Designing a minibinder for a Streptomyces YCII-related domain-containing protein

Target sequence: MYQPIQTWSQRDRTVPRMLILELAFTADATPERLAARPAHRQRLTRLHAEGRLVAAGPFADDSGAVLIFDVDRPGLEEIMAADPYYGTPGVRVHGVREWTPLVGPARGA

Starting binder: QKTLEEIIREMLEAFMEIFEMLAKEGIISSELYEALQEMLQYRQDAIKEGNVEYVLEQFTVEDFREVLEALRRRYERRQQ

Computed backbone of the complex, before any changes:
């Protein structure tokens, strides 16, 4: 039996909501943020492989970052608590917003 | 017979010895030292898992260079 194509509209009257986390960084990167950044990126890679992170990256001017998670708010709280990066000097949470993806990037083109 | 992975690992270990000394002297915080230790551990784990991106990149040296540069800027501001 072949794998069926997954569609949102066929199975679910409640559309999953994702969380967009926006971070702001101070103008000069702190040594703490930079030291925690490689382990943070490794954690993001694992979350992406698990399907819990959709995408993440800094703004082009390095003033902040956007991270898009496929988890609920308690799940995001657990993820952030497990990663010291978010508590380093020079990192602030600008906001967390719920988002309903109507169109998204293809995985593995 | 040393691989690039082994060379990078040995370089990171040497940097950790330096950072341990700096922490002992109170020049860097215990928090910063712990972040640097975690950074080493994640790289060693990635190397063991065969992560080609991690092995082929020189960002481990560049990451430490960026941390040192940020520390230098902080130190210079405090001395003024």
């Amino acid at each position: 039996m072949y794998q069926p194509i997954q569609t949102w509209s066929q199975r679910d009257r409640t559309v999953p909501r994702m969380l967009i986390l926006e971070l702001a960084f101070t103008a000069d990167a702190t040594p703490e943020r930079l030291a925690a950044r490689p382990a943070h990126r490794q954690r993001l890679t694992r979350l992406h492989a698990e399907g819990r992170l959709v995408a993440a990256g800094p703004f082009a001017d390095d003033s902040g970052a956007v991270l898009i998670f496929d988890v609920d708010r308690p799940g995001l709280e657990e993820i952030m608590a497990a990663d010291p990066y978010y508590g380093t000097p020079g990192v602030r949470v600008h906001g967390v917003r719920e988002w309903t993806p109507l169109v998204g990037p293809a995985r593995g083109a | 017979q040393k691989t690039l992975e082994e060379i990078i690992r040995e370089m990171l270990e040497a940097f950790m010895e330096i950072f341990e000394m700096l922490a002992k002297e109170g020049i860097i915080s215990s928090e910063l030292y712990e972040a640097l230790q975690e950074m080493l551990q994640y790289r060693q784990d990635a190397i063991k898992e065969g992560n080609v991106e991690y092995v082929l990149e020189q960002f481990t040296v560049e990451d430490f260079r960026e941390v040192l540069e940020a520390l230098r800027r902080r130190y210079e501001r405090r001395q003024q």

All structures and binding outcomes here are computed predictions, with no experiment behind them.

Step 1. R43L and Q58I go in together. The binder's Arg43, in helix 2, grazes target Pro38, while its loop residue Gln58 has no stable contact. Predicted binding is weaker, so the starting design remains the template. The complex cannot be modelled reliably, which leaves the cause open.

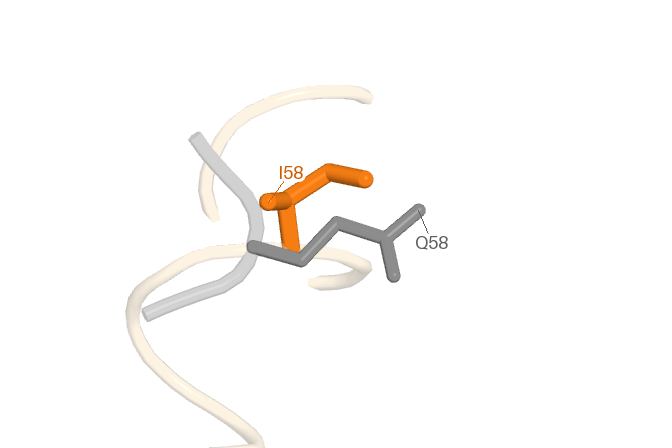
Q58I, with no target residue close enough to draw; close-ups show the old side chain in gray, the new one in orange and target residues in blue. Each close-up shows one of several predicted models, with close polar atoms joined by dashes; only those that persist from model to model count as bonds in the text.

Step 2. Q58I is now paired with V67L, in helix 3, where valine rests against target Leu34 and Ala35. The pair is predicted to boost binding and becomes the template. Leu67 sits on target Pro31 and Leu34, and Ile58 brushes target Pro38, Arg41 and Gln42. Binder Asp63 gains salt bridges to target Arg37 and Arg41, while binder Glu38 loses its bridge to target Arg43. Leucine's longer reach may suit this nonpolar patch, though neither mutation is tested alone.

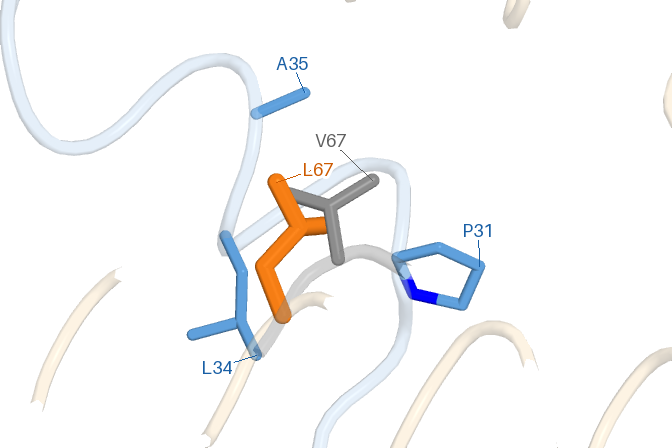
V67L beside target Pro31, Leu34 and Ala35.

Step 3. L67F puts an aromatic ring in place of the leucine on target Pro31 and Leu34. Predicted binding comes out weaker, and leucine stays. Phe67 keeps those partners and adds target Ala35, but binder Met39 loses touch with that alanine. The rigid ring probably fits less comfortably, despite reaching further.

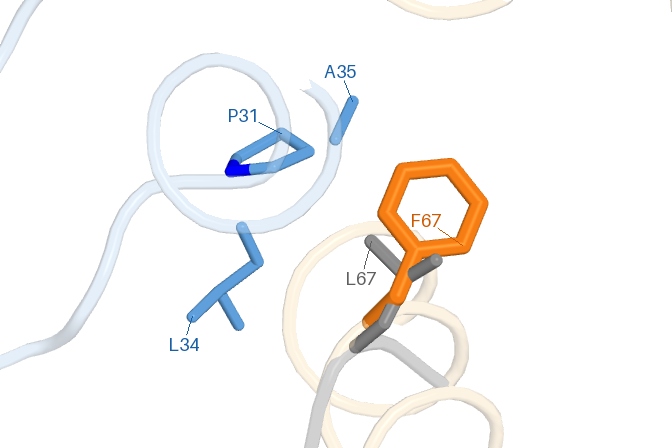
L67F with target Pro31, Leu34 and Ala35.

Step 4. F59L changes a binder loop residue that leans on target Pro38. This is predicted to diminish binding and is dropped. Leu59 makes no lasting contact, and a new hydrogen bond from binder Tyr54 to target Gln42 apparently cannot compensate. Aromatic rings pack well against proline, and leucine is likely too short here.

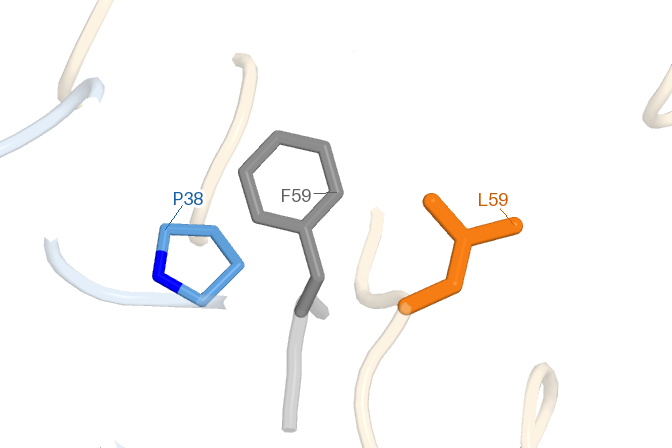
F59L next to target Pro38.

Step 5. A35P comes with L71A. The binder's Ala35, in helix 2, only skims the target's Ala35, and Leu71 in helix 3 covers target Pro31. With both, predicted binding is weaker and the template stands. Pro35 meets target Pro84, while Ala71 hardly reaches target Pro31, which binder Leu32 also leaves. Either the lost nonpolar cover or a proline straining the helix could be responsible.

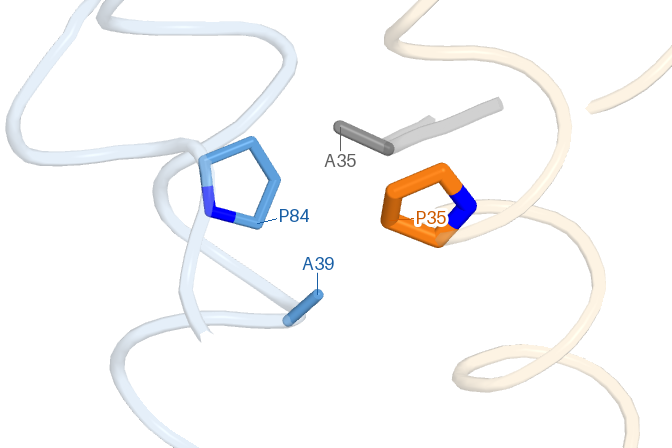
A35P with target Ala39 and Pro84, the old binder overlaid on the new pose.

Step 6. A35E alone replaces that same lightly touching alanine. Predicted binding is much stronger, making this the new template. Glu35 lies against target Ala39 and forms a salt bridge with target Arg43. Nearby contacts rearrange: binder Ile27 takes over target Pro31 and Glu32 from binder Leu32, and binder Phe19 reaches target Ala35. The charge pair probably anchors helix 2 in a position that allows this packing.

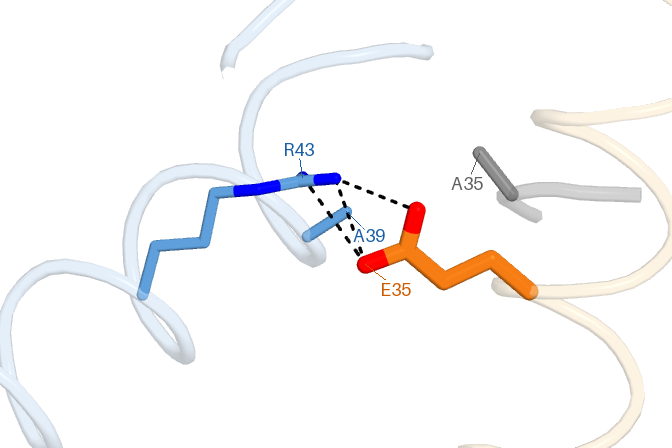
A35E with target Ala39 and Arg43, the old binder overlaid on the new pose.

Step 7. E66M swaps out a helix 3 glutamate that touches target Leu34 and forms a salt bridge with target Arg37. The mutation is predicted to diminish binding sharply and is discarded. No trustworthy pose emerges. Methionine is similar in length but neutral, so the missing charge is the likely problem.

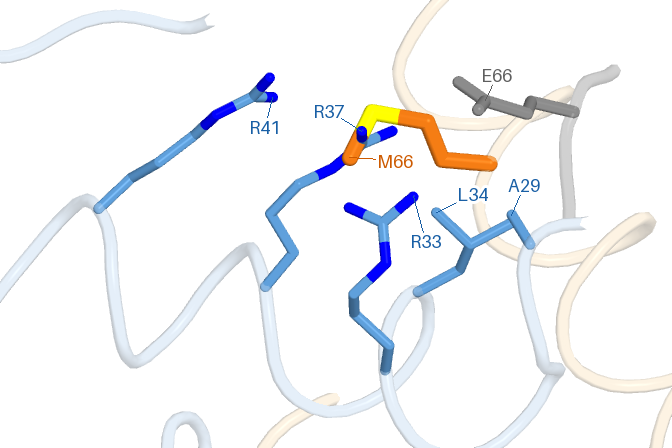
E66M near target Leu34, Arg37 and Arg41, the variant overlaid on the earlier design's pose.

Step 8. M39N is combined with R73I. Met39 in helix 2 spans target Pro38, Ala39 and Gln42, while Arg73 in helix 3 lies against target Asp28 and hydrogen bonds to the backbone of target Ala29. Predicted binding is far weaker, and neither is kept. The binder's placement becomes uncertain. Asparagine is short and polar for methionine's job, and isoleucine's side chain cannot hydrogen bond, so either may be at fault.

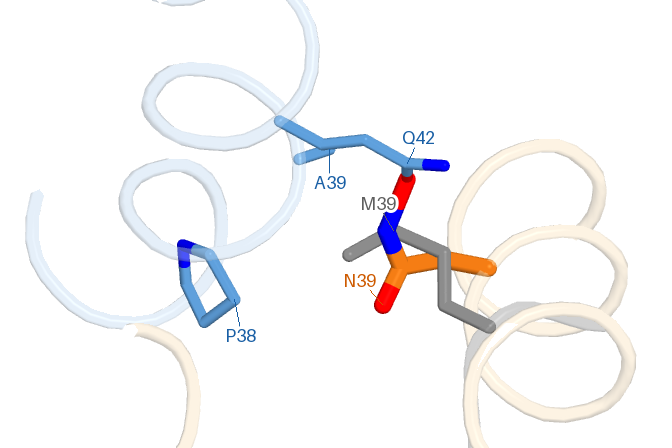
M39N with target Pro38, Ala39 and Gln42.

Step 9. E35Y and R73N alter the glutamate paired with target Arg43 and the arginine bonded to target Ala29. Together they are predicted to diminish binding greatly, so the template is unchanged. The binder shifts: Tyr35 lands on target Ala35 and Ala36, Asn73 has no steady partner, and binder Phe19 and Ile27 lose their packing. Both polar anchors are gone, and their shares of the loss cannot be separated.

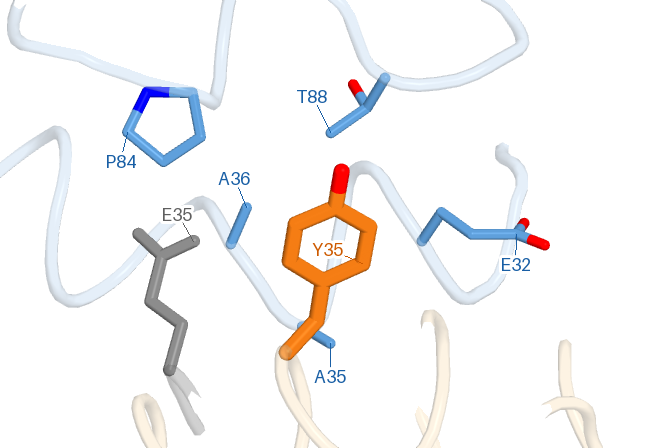
E35Y near target Ala35, Ala36 and Pro84, the old binder overlaid on the new pose.

Step 10. Next are R43M and A70S. In this template the binder's Arg43 hydrogen bonds to target Gln42, and Ala70 in helix 3 sits on target Pro31. Predicted binding is weaker, and both are left behind. Met43 has no stable contact, while Ser70 still meets the proline. The cost could be the lost hydrogen bond or a hydroxyl placed against a nonpolar ring.

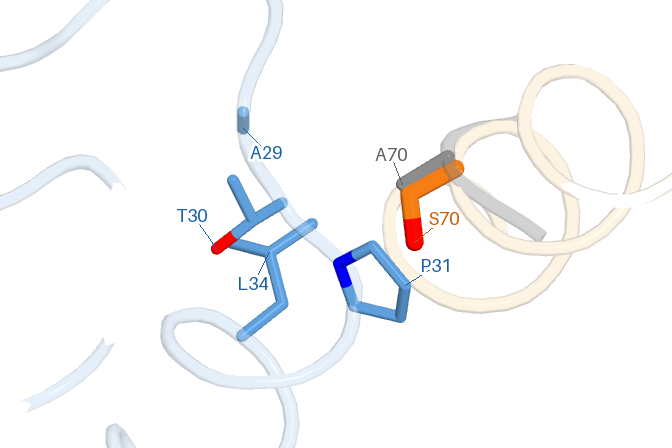
A70S with target Ala29, Thr30, Pro31 and Leu34.

Step 11. A46L accompanies I58W. Ala46 in helix 2 has no regular target contact, and the loop's Ile58 rests on target Pro38 and Arg41. The result is stronger predicted binding, and both enter the template. Trp58 keeps the same partners, Leu46 stays off the target, and binder Arg43 gives up its hydrogen bond to target Gln42. The broad indole may cover the proline and arginine better, although Leu46 could help by steadying the binder.

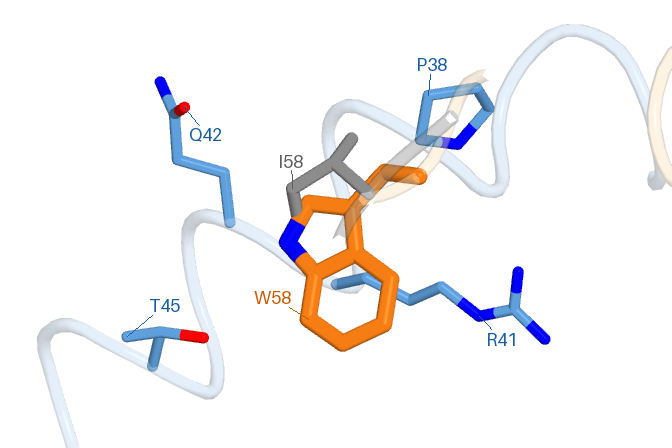
I58W with target Pro38, Arg41, Gln42 and Thr45.

Step 12. Q1S changes the binder's first residue, which has no steady contact with the target. Predicted binding is essentially unchanged, and the template keeps glutamine. Serine makes no contact either, as one might expect at a free chain end.

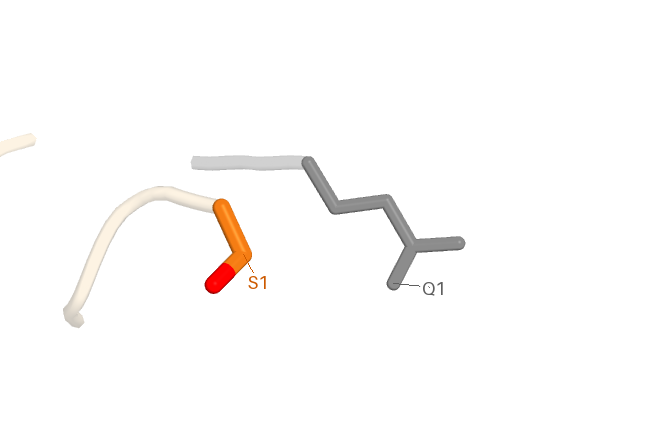
Q1S, with no target residue close enough to draw.

Step 13. E35P, by itself, replaces the glutamate that touches target Ala39 and pairs with target Arg43. Predicted binding is far weaker, so Glu35 stays. The pose moves much as in step 9, with Pro35 on target Ala35 and Ala36 and binder Phe19 and Ile27 disengaged. Proline may also distort the helix, but the similar shift with tyrosine points to the lost salt bridge.

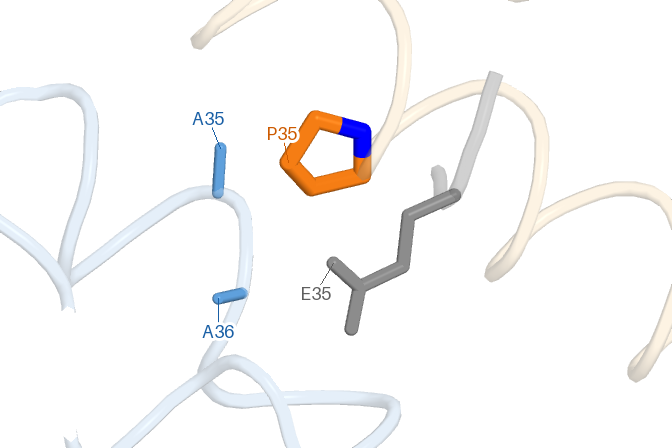
E35P with target Ala35 and Ala36, the old binder overlaid on the new pose.

Step 14. I28V and W58I both fall in binder loops. Ile28 just brushes target Ala35, and Trp58 covers target Pro38 and Arg41. The pair is predicted to diminish binding and is not adopted. Val28 makes the same faint contact. Ile58 keeps tryptophan's partners, adds target Gln42 and gains a backbone hydrogen bond to target Arg41, so the contacts alone do not explain the loss. Together with step 11, this suggests that tryptophan's larger surface matters, though I28V may contribute.

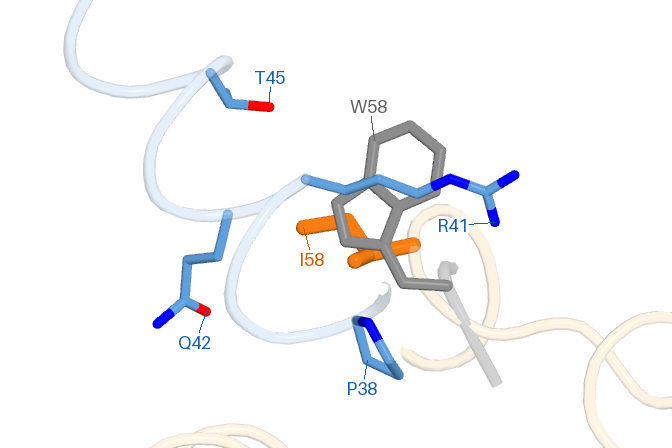
W58I with target Pro38, Arg41, Gln42 and Thr45.

Step 15. M21S is made alongside R74Q. Met21 in helix 1 has no stable target contact, whereas Arg74 in helix 3 lies on target Pro31 and forms a salt bridge with target Glu32. Predicted binding turns out much weaker, and the template holds. Gln74 keeps the proline contact but offers target Glu32 only a neutral hydrogen bond, and binder Phe19 and Ile27 come away. The lost charge is a plausible cause, though Ser21, still off the target, might loosen the binder's fold.

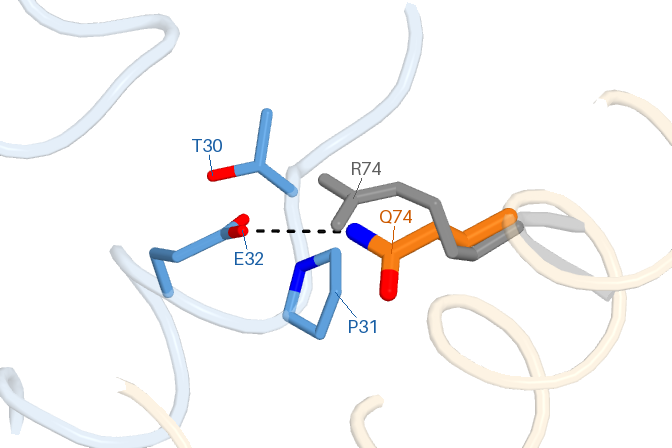
R74Q with target Thr30, Pro31 and Glu32.

Step 16. L67Y revisits the helix 3 leucine on target Pro31 and Leu34. It is predicted to diminish binding severely and is set aside. Like phenylalanine, tyrosine keeps these contacts and adds target Ala35, but binder Ile27 now loses target Pro31. A ring again seems too bulky, and the hydroxyl may be an extra burden on a nonpolar patch.

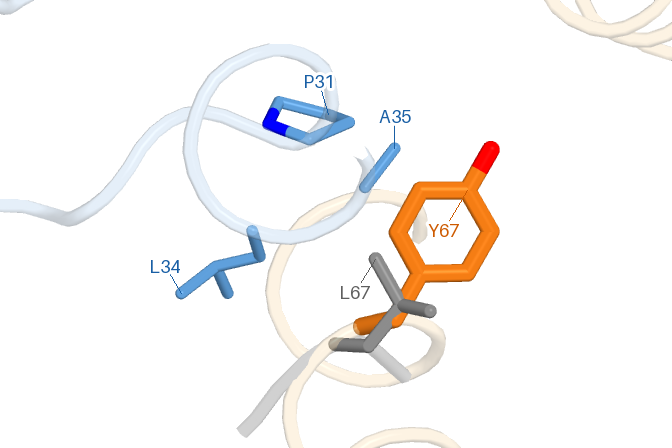
L67Y with target Pro31, Leu34 and Ala35.

Step 17. L36R changes a helix 2 leucine that presses against target Pro38. Predicted binding is far weaker, and leucine is retained. There is no dependable pose to inspect. Arginine likely spoils the nonpolar contact while bringing positive charge to a target helix already rich in arginines.

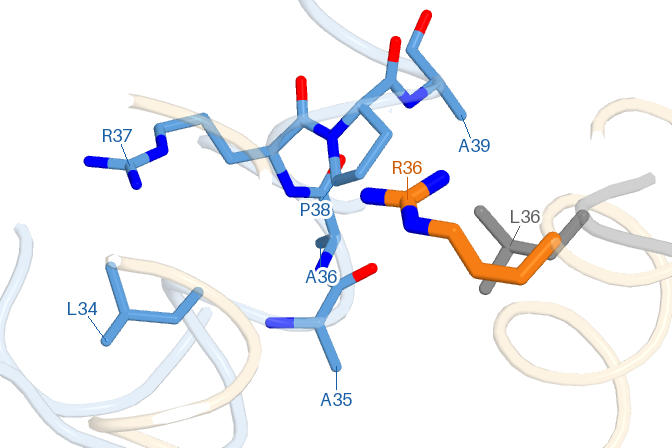
L36R near target Ala35, Arg37, Pro38 and Ala39, the variant overlaid on the earlier design's pose.

The best design is the template from step 11, carrying A35E, A46L, Q58W and V67L. Its interface is modelled with confidence, and its predicted binding is much stronger than the starting design's.

Final binder: QKTLEEIIREMLEAFMEIFEMLAKEGIISSELYEELQEMLQYRQDLIKEGNVEYVLEWFTVEDFRELLEALRRRYERRQQ

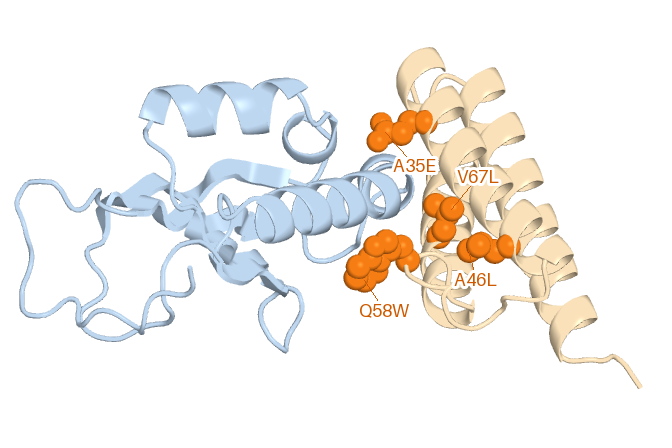
The whole final complex, with the target in pale blue, the binder in pale orange and side chains that differ from the start as orange spheres.

For this target, the predictions favor nonpolar cover around its Pro31 and Pro38. At target Pro31 and Leu34, that means leucine at binder position 67, with Ile27, Ala70 and Leu71 also on the proline. Target Pro38 takes the binder's Leu36, Met39 and Phe59, and probably prefers tryptophan at binder position 58.

Around these patches, the predictions favor complementary charges. Binder Glu35, paired with target Arg43, and Glu66, paired with target Arg37, have the clearest support, even though Glu66 ends up near the like-charged target Asp62. Binder Asp63 also engages target Arg37 and Arg41. At the acidic end, binder Arg73 and Arg77 meet target Asp28, and Arg74 pairs with target Glu32, though none of these arginines is tested alone.

The binder changes to avoid are neutral replacements for Glu35 or Glu66, aromatic rings at position 67, a shorter side chain at 59 and positive charge at 36.